User: The target is a bacterial thioredoxin-dependent peroxiredoxin: MLQIGDQAPDFTLKTTTGDSFRLSEQRGQRAIVLYFYPKDDTPGCTAEACSFRDQYQDFQDLGAEVVGVSSDSEASHQKFTQKHRLPFPLLADVGGQVRKLYEVPRALLGLLPGRVTFVIDKEGMIRYIFNSMNRATDHVETAKKVLAELNQA

The starting antibody Fv, numbered sequentially along each chain, is: VH: EVQLVESGGGVVQPGRSLRLSCAASGFGFGSYQDHWVRQAPGKGLEWVAVISKNGDNIYYADSVKGRFTISRDNSKSTLYLQMNNLRAEDTAVYYCAREEIVEVPDSSGYLLSIYYWGQGTLVTVSS VL: QSVLTQPPSVSAAPGQKVTISCSGSSSNIGLFGVSWYQQLPGTAPKLLIYDNSNRPSGIPDRFSGSKSGTSATLGITGLQTGDEADYYCGTWDLRLFGEVFGGGTKLTVL

Backbone model:
Amino acid sequence: MLQIGDQAPDFTLKTTTGDSFRLSEQRGQRAIVLYFYPKDDTPGCTAEACSFRDQYQDFQDLGAEVVGVSSDSEASHQKFTQKHRLPFPLLADVGGQVRKLYEVPRALLGLLPGRVTFVIDKEGMIRYIFNSMNRATDHVETAKKVLAELNQA
Amino acid sequence: EVQLVESGGGVVQPGRSLRLSCAASGFGFGSYQDHWVRQAPGKGLEWVAVISKNGDNIYYADSVKGRFTISRDNSKSTLYLQMNNLRAEDTAVYYCAREEIVEVPDSSGYLLSIYYWGQGTLVTVSS
Amino acid sequence: QSVLTQPPSVSAAPGQKVTISCSGSSSNIGLFGVSWYQQLPGTAPKLLIYDNSNRPSGIPDRFSGSKSGTSATLGITGLQTGDEADYYCGTWDLRLFGEVFGGGTKLTVL
Repeated sequence: MLQIGDQAPDFTLKTTTGDSFRLSEQRGQRAIVLYFYPKDDTPGCTAEACSFRDQYQDFQDLGAEVVGVSSDSEASHQKFTQKHRLPFPLLADVGGQVRKLYEVPRALLGLLPGRVTFVIDKEGMIRYIFNSMNRATDHVETAKKVLAELNQA
Repeated sequence: EVQLVESGGGVVQPGRSLRLSCAASGFGFGSYQDHWVRQAPGKGLEWVAVISKNGDNIYYADSVKGRFTISRDNSKSTLYLQMNNLRAEDTAVYYCAREEIVEVPDSSGYLLSIYYWGQGTLVTVSS
Repeated sequence: QSVLTQPPSVSAAPGQKVTISCSGSSSNIGLFGVSWYQQLPGTAPKLLIYDNSNRPSGIPDRFSGSKSGTSATLGITGLQTGDEADYYCGTWDLRLFGEVFGGGTKLTVL
């Protein structure tokens, strides 16, 4: 299992617009809030995405990008993004290979993909891991707290 | 049945070197990090260093940076602490400790808990 | 020396209750789960509490933990003479990028 202090594993996935996102290309540029969520258009995942959206300026001010990951298709992500006007990319992890690479645990005795947020600094280091299925919007508040602490010199 | 057993402690003069070993046995498959933590006589616990399971990530307390090196040999299930340029303030019981990751269904923060401690090995640095 | 602050000592009679405080900051207790360790005289530390309030297998429920803001508390009820030990809090620190411990609290059971 990935731990705080590990280098975040590199990957390439397609974004909502069909462009490629490669995690290692973000190094030296910005911190990444990489959040794994179970499925587009469910109540918890909608609340989480909308909370990231509503606080997106705060993440940009903290020098971070927000990136969501689920096994939904690009088409599903496009609909979810348009419906809720999400300003950040959603990555299509069809087949769940990146979720497996990040060792994201399943929830509800294996019935659902889990909900986990990684805060990755500009050097690509995992600085925080938040695992909560039921407290979906706490992922947003926690990521903000961590980034604020990291920005204090 | 799980065990961590330190060895290699002893009496050394300032400026000399010493290498500590920690043999791990009885542990199953899982994610963990290994630590050295020391305790000067009559004092509290002081964290020294951590190394990840695969050896890729290593961090030191400021008091030992540049003098101590943590390492591991997974084929031998052994953790090491190479201590160079020893000082009187390095006198302590040195514990190796294993931090296992405990997954809970709904947790805030990453659950890093030092579950297992060895018995400790005494290092005395004196003239 | 210690990043986390604990009282140096506490005492109570057998059967009584004590609490031991641990004060930290927004970069440690404010973000990460707090662990508590018991060190009986002449022995290695032993984990009592992890993630603020969880007990490992074999730790009786008279040991409890909680966290509020940047402070944590260990509670011990039904004190026994065998509880006489040093108690340490510990957690991760985001900015120091390492484990930090309290200075320890000596519990005396009178």

Advisor: Every structure and effect described here is a prediction, with no binding measurements behind it.

User: What do heavy-chain H:Y110->L and light-chain L:G30->Y and L:L94->D do?

Advisor: They bring a large predicted loss. Among the target's residues, which I leave unprefixed, H:Y110 hydrogen-bonds to the L2 backbone and rests against Q3, I4 and I129, while L:G30 grazes K145. L:L94 lies against R127, V146, E149 and L150, a partly greasy patch that may reject aspartate. The variant has no reliable pose, so this is inference.

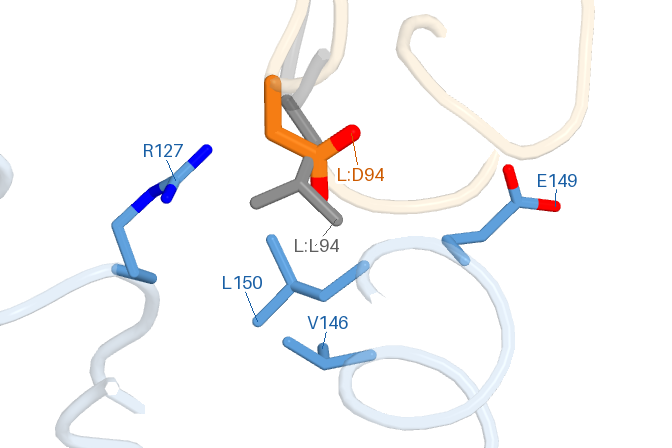
L:L94->D overlaid on the earlier pose near R127, V146, E149 and L150, with the old side chain gray, the new orange and target residues blue. Throughout, dashed lines are the polar contacts of just the one model drawn; some don't hold up in repeat predictions, and the text doesn't count them.

User: What about H:Y110->T, L:L31->A and L:F32->W?

Advisor: Predicted binding is much weaker. L:L31 covers Y128, V146 and E149, and L:F32 contacts I4 and Y128. Alanine and threonine probably leave gaps, and tryptophan may crowd its site, but no dependable pose shows which matters.

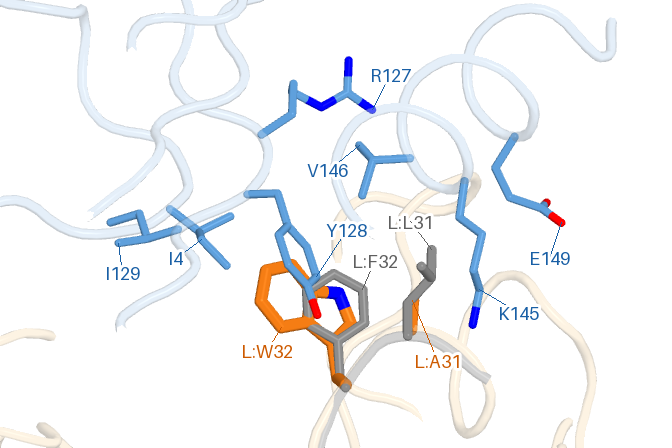
L:F32->W and L:L31->A overlaid on the earlier pose near I4, Y128 and V146.

User: And H:Y110->L alone?

Advisor: It is predicted to be harmful. The new pose is uncertain, but leucine lacks both the flat ring and the hydroxyl, which may be needed beside L2, Q3 and I4.

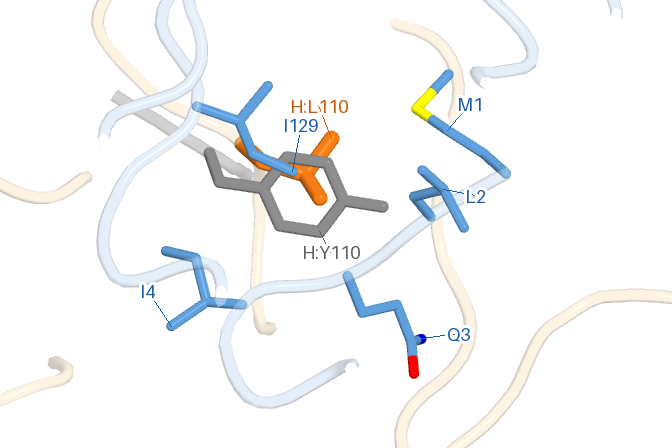
H:Y110->L near L2, Q3, I4 and I129.

User: How do H:N57->F, H:Y110->F and L:F97->Q fare?

Advisor: The predicted effect is negative, with no trustworthy pose. H:N57 hydrogen-bonds to D6 and the G5 backbone, which a phenylalanine side chain cannot do. H:Y110 loses its hydroxyl, and polar glutamine replaces a ring lying against I4, G5, M125 and R127. Any of these could contribute.

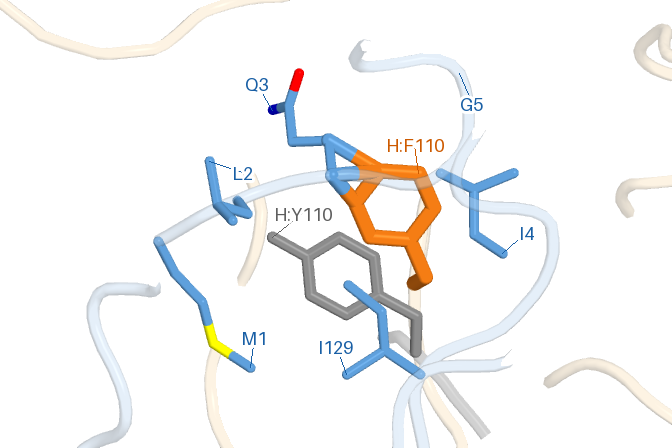
H:Y110->F near L2, Q3, I4 and I129.

User: What happens with H:I101->F, H:G109->S and L:L31->F?

Advisor: The variant is less likely to bind, by the model. H:I101 sits against M1 and Q3, while the backbones of H:G109 and L:L31 both hydrogen-bond to Y128. Larger residues may disturb these close fits, though the pose is too uncertain to tell.

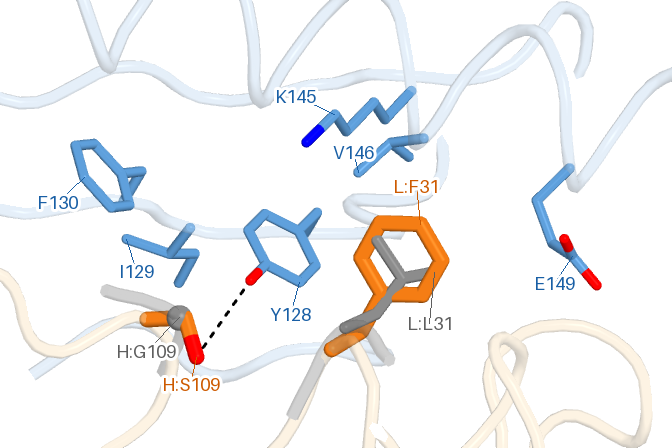
L:L31->F and H:G109->S near Y128, F130 and V146.

User: And H:D106->P, H:S107->G and L:F32->Y?

Advisor: This is a predicted loss, without a clear pose. H:D106 hydrogen-bonds to S132, and H:S107 pairs backbones with N131. Proline and glycine could reshape that loop, while tyrosine adds a hydroxyl near hydrophobic I4.

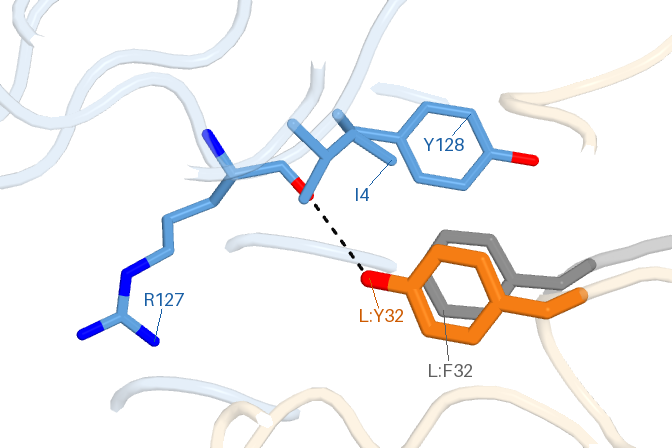
L:F32->Y near I4, R127 and Y128.

User: What do H:P105->R and L:S26->V do?

Advisor: The pair is predicted to be helpful and enters the baseline, the best design so far. L:V26 trades serine's hydrogen bond to E149 for packing against K145 and E149, whose carbon stretches may suit valine. H:R105 only brushes N131, where proline brushed N131, S132 and M133. Their separate contributions are unknown.

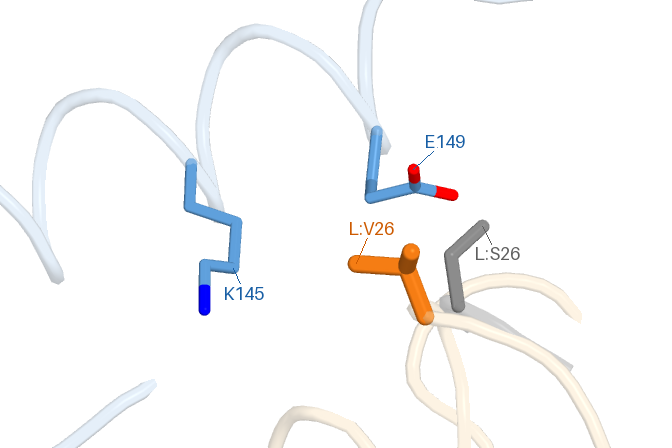
L:S26->V near K145 and E149.

User: From there, what about H:D106->P, H:S113->Y and L:R95->S?

Advisor: The predicted effect is strongly negative. Proline cannot keep H:D106's salt bridge to R135, and serine probably falls short of L:R95's partners, E149 and Q152. H:S113 has no lasting target contact. The variant's own pose is unresolved.

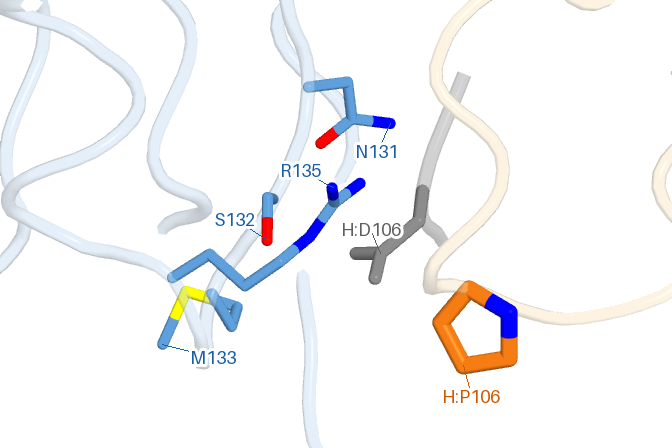
H:D106->P overlaid on the earlier pose near S132 and R135.

User: And H:S31->D with L:L31->V?

Advisor: Predicted binding is far weaker, with no reliable pose. H:S31 hardly reaches M1, whereas L:L31 nestles against Y128, K145 and V146. Alanine, phenylalanine and valine all appear there in losing variants, suggesting leucine's shape matters, though none is tested alone.

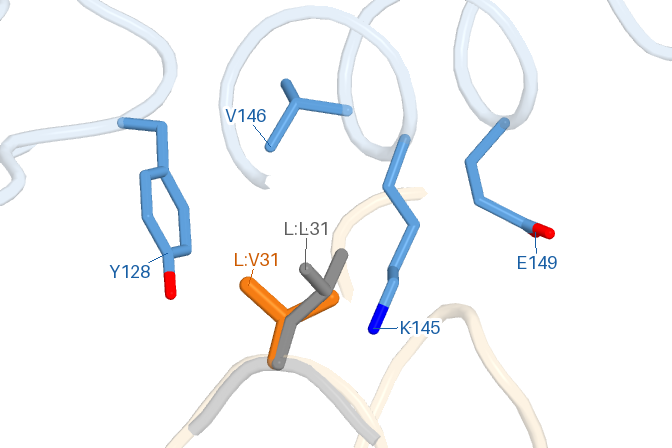
L:L31->V overlaid on the earlier pose near Y128, K145 and V146.

User: How about H:N57->Y, L:L94->P and L:F97->I?

Advisor: They give a large predicted loss. Tyrosine may break H:N57's hydrogen bond to D6. Proline could distort the backbone through which L:L94 hydrogen-bonds to R127, and isoleucine offers I4 and M125 less surface than L:F97. No dependable pose confirms these ideas.

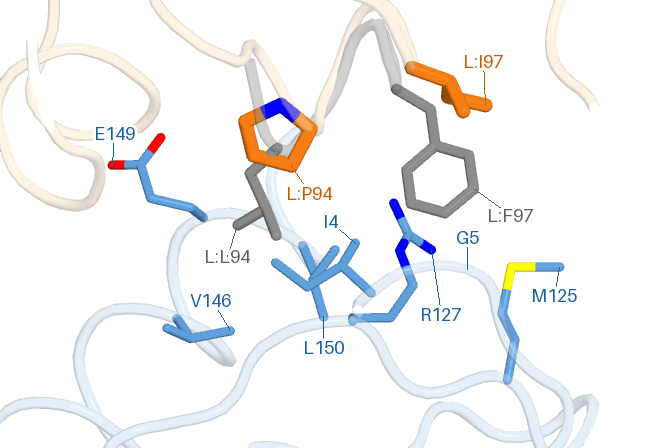
L:F97->I and L:L94->P overlaid on the earlier pose near M125, R127 and V146.

User: What comes of H:S52->R, H:L112->G and L:F97->L?

Advisor: Predicted binding is stronger, and all three join the baseline. Where serine just grazed Q3, H:R52 forms a salt bridge with D6 and a hydrogen bond to the I4 backbone. H:Y32 also meets Q3, and L:R95 pairs with E149. These gains may outweigh the costs: L:L97 only skims R127, and H:Y59 loses G5 and M125. H:112 has no steady target contact either way.

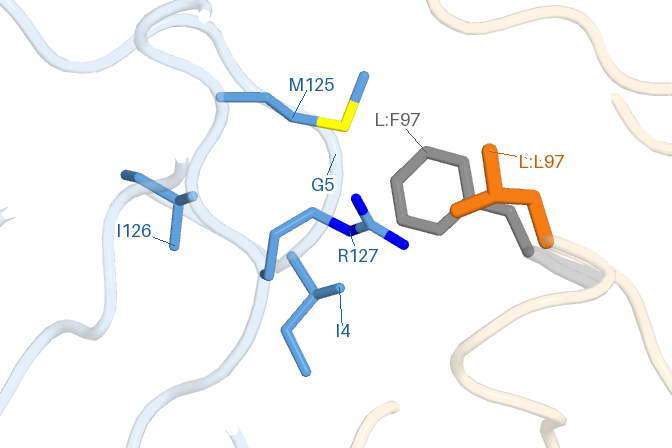
L:F97->L near I4, G5, M125 and R127.

User: And L:W92->Y?

Advisor: This is a predicted gain, and it is kept. Tryptophan scarcely reaches I4, while tyrosine settles against it, and L:S27 gains contact with E149. The smaller ring probably lets the light chain sit more snugly.

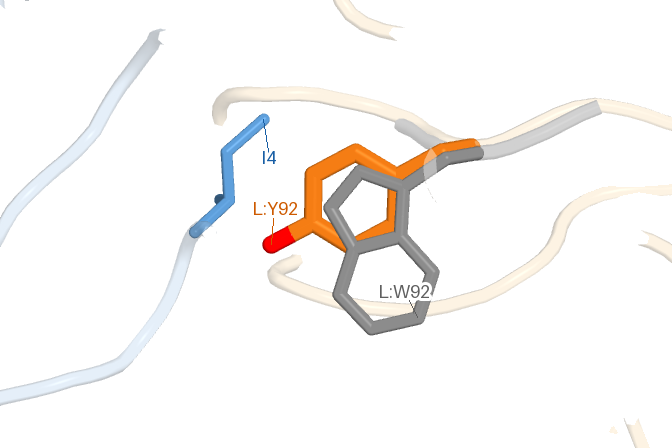
L:W92->Y near I4.

User: What about H:E99->S, L:R95->V and L:E99->R?

Advisor: The design is more likely to bind, by the model, and becomes the baseline. L:V95 gives up arginine's salt bridge and hydrogen bond with E149 and rests against A153. Neither position 99 contacts the target steadily. Elsewhere, H:R52 gains a hydrogen bond to Q3 and H:N57 one to the I4 backbone. However, H:D56 approaches the like-charged D6, and H:Y32, H:D106 and H:S108 lose packing. The contacts don't clearly explain the gain.

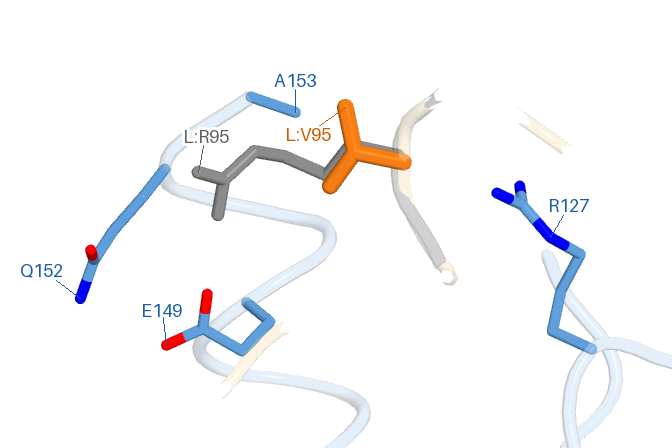
L:R95->V near E149, Q152 and A153.

User: How do H:Y59->L, H:S107->I and L:L94->S fare?

Advisor: They are predicted to be very harmful. H:Y59, back against G5 in the baseline, loses its packing and hydrogen bond there as leucine. L:S94 keeps the backbone hydrogen bond to R127 but loses leucine's packing on R127, V146 and L150. H:107 stays peripheral, and L:V95 gains contact with E149. The lost packing likely matters, consistent with the other L:L94 replacements.

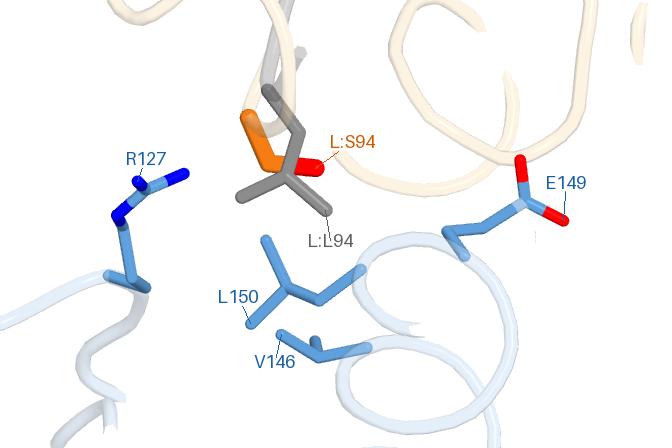
L:L94->S near R127, V146 and L150.

User: And H:S108->W?

Advisor: It is predicted to be harmless but no help, so the baseline stands. Serine brushes Y128, and tryptophan merely brushes Y128 and I129, although H:V104 gains a backbone hydrogen bond to N131. The extra bulk seems to find no pocket.

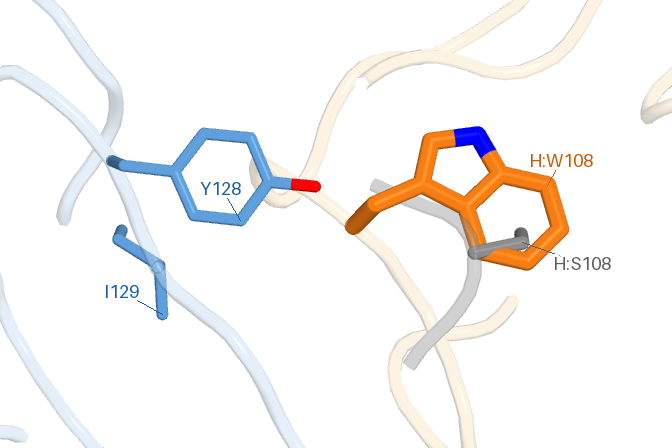
H:S108->W near Y128 and I129, with the old binder overlaid on the new pose.

User: What do H:R52->S, H:R105->P and L:L97->F do?

Advisor: Restoring these starting residues makes predicted binding much weaker. H:S52 loses arginine's salt bridge to D6 and hydrogen bonds to M1 and Q3, and H:N57 releases I4. L:F97 regains G5 and M125, H:P105 hydrogen-bonds to N131 through its backbone, H:Q33 meets Q3, and H:D56 leaves D6, yet these do not compensate. That points to H:R52 without isolating it.

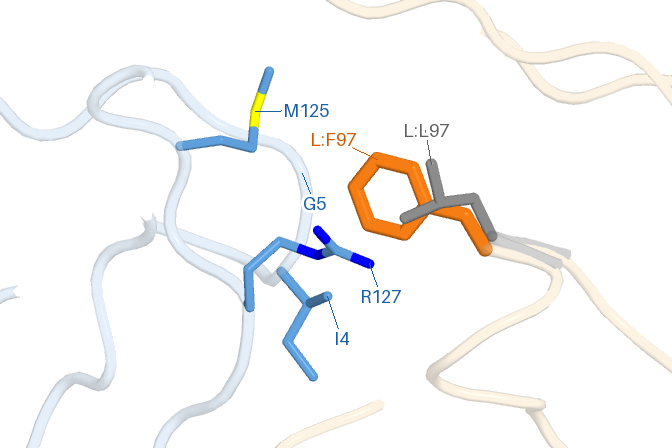
L:L97->F near I4, G5, M125 and R127.

User: Which design is best overall?

Advisor: It is the baseline reached at the H:E99->S, L:R95->V and L:E99->R step, with a confidently modelled interface and far stronger predicted binding than the start: VH: EVQLVESGGGVVQPGRSLRLSCAASGFGFGSYQDHWVRQAPGKGLEWVAVIRKNGDNIYYADSVKGRFTISRDNSKSTLYLQMNNLRAEDTAVYYCARSEIVEVRDSSGYLGSIYYWGQGTLVTVSS VL: QSVLTQPPSVSAAPGQKVTISCSGSVSNIGLFGVSWYQQLPGTAPKLLIYDNSNRPSGIPDRFSGSKSGTSATLGITGLQTGDEADYYCGTYDLVLLGRVFGGGTKLTVL

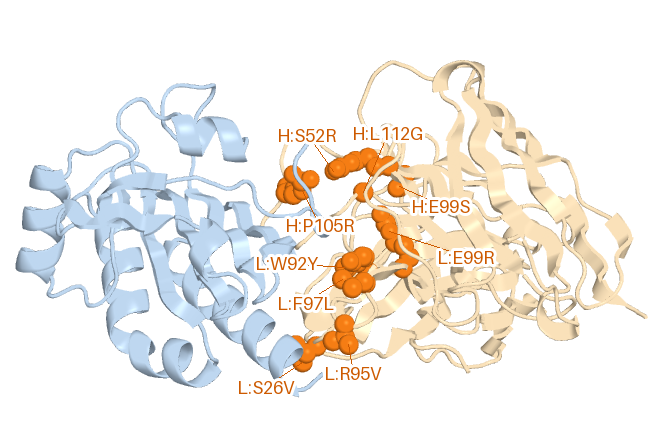
The final complex, with the target pale blue, the binder pale orange and side chains that differ from the start as orange spheres.

User: What does this target want from a binder?

Advisor: At the target's N-terminal loop, the predictions favor polar partners: a long positive side chain at H:R52 for D6 and Q3, with H:N57 and H:Y59 supplying hydrogen bonds. Beside them, H:I101 covers M1 and Q3, and the rings of L:F32 and L:Y92 cover I4.

Along the R127 and Y128 strand and the neighboring helix, they favor leucines at L:31 and L:94, combining backbone hydrogen bonds with packing on V146. Small hydrophobic residues at L:V26 and L:V95 suit the edges, with L:L97 against R127.

They disfavor replacing L:L31 or L:L94, aromatics at H:57 and proline at H:106, though this evidence comes from combined mutations. Leucine at H:110 is a predicted loss by itself in the starting design, so tyrosine is the safer choice, even though it is not among the final design's steady contacts.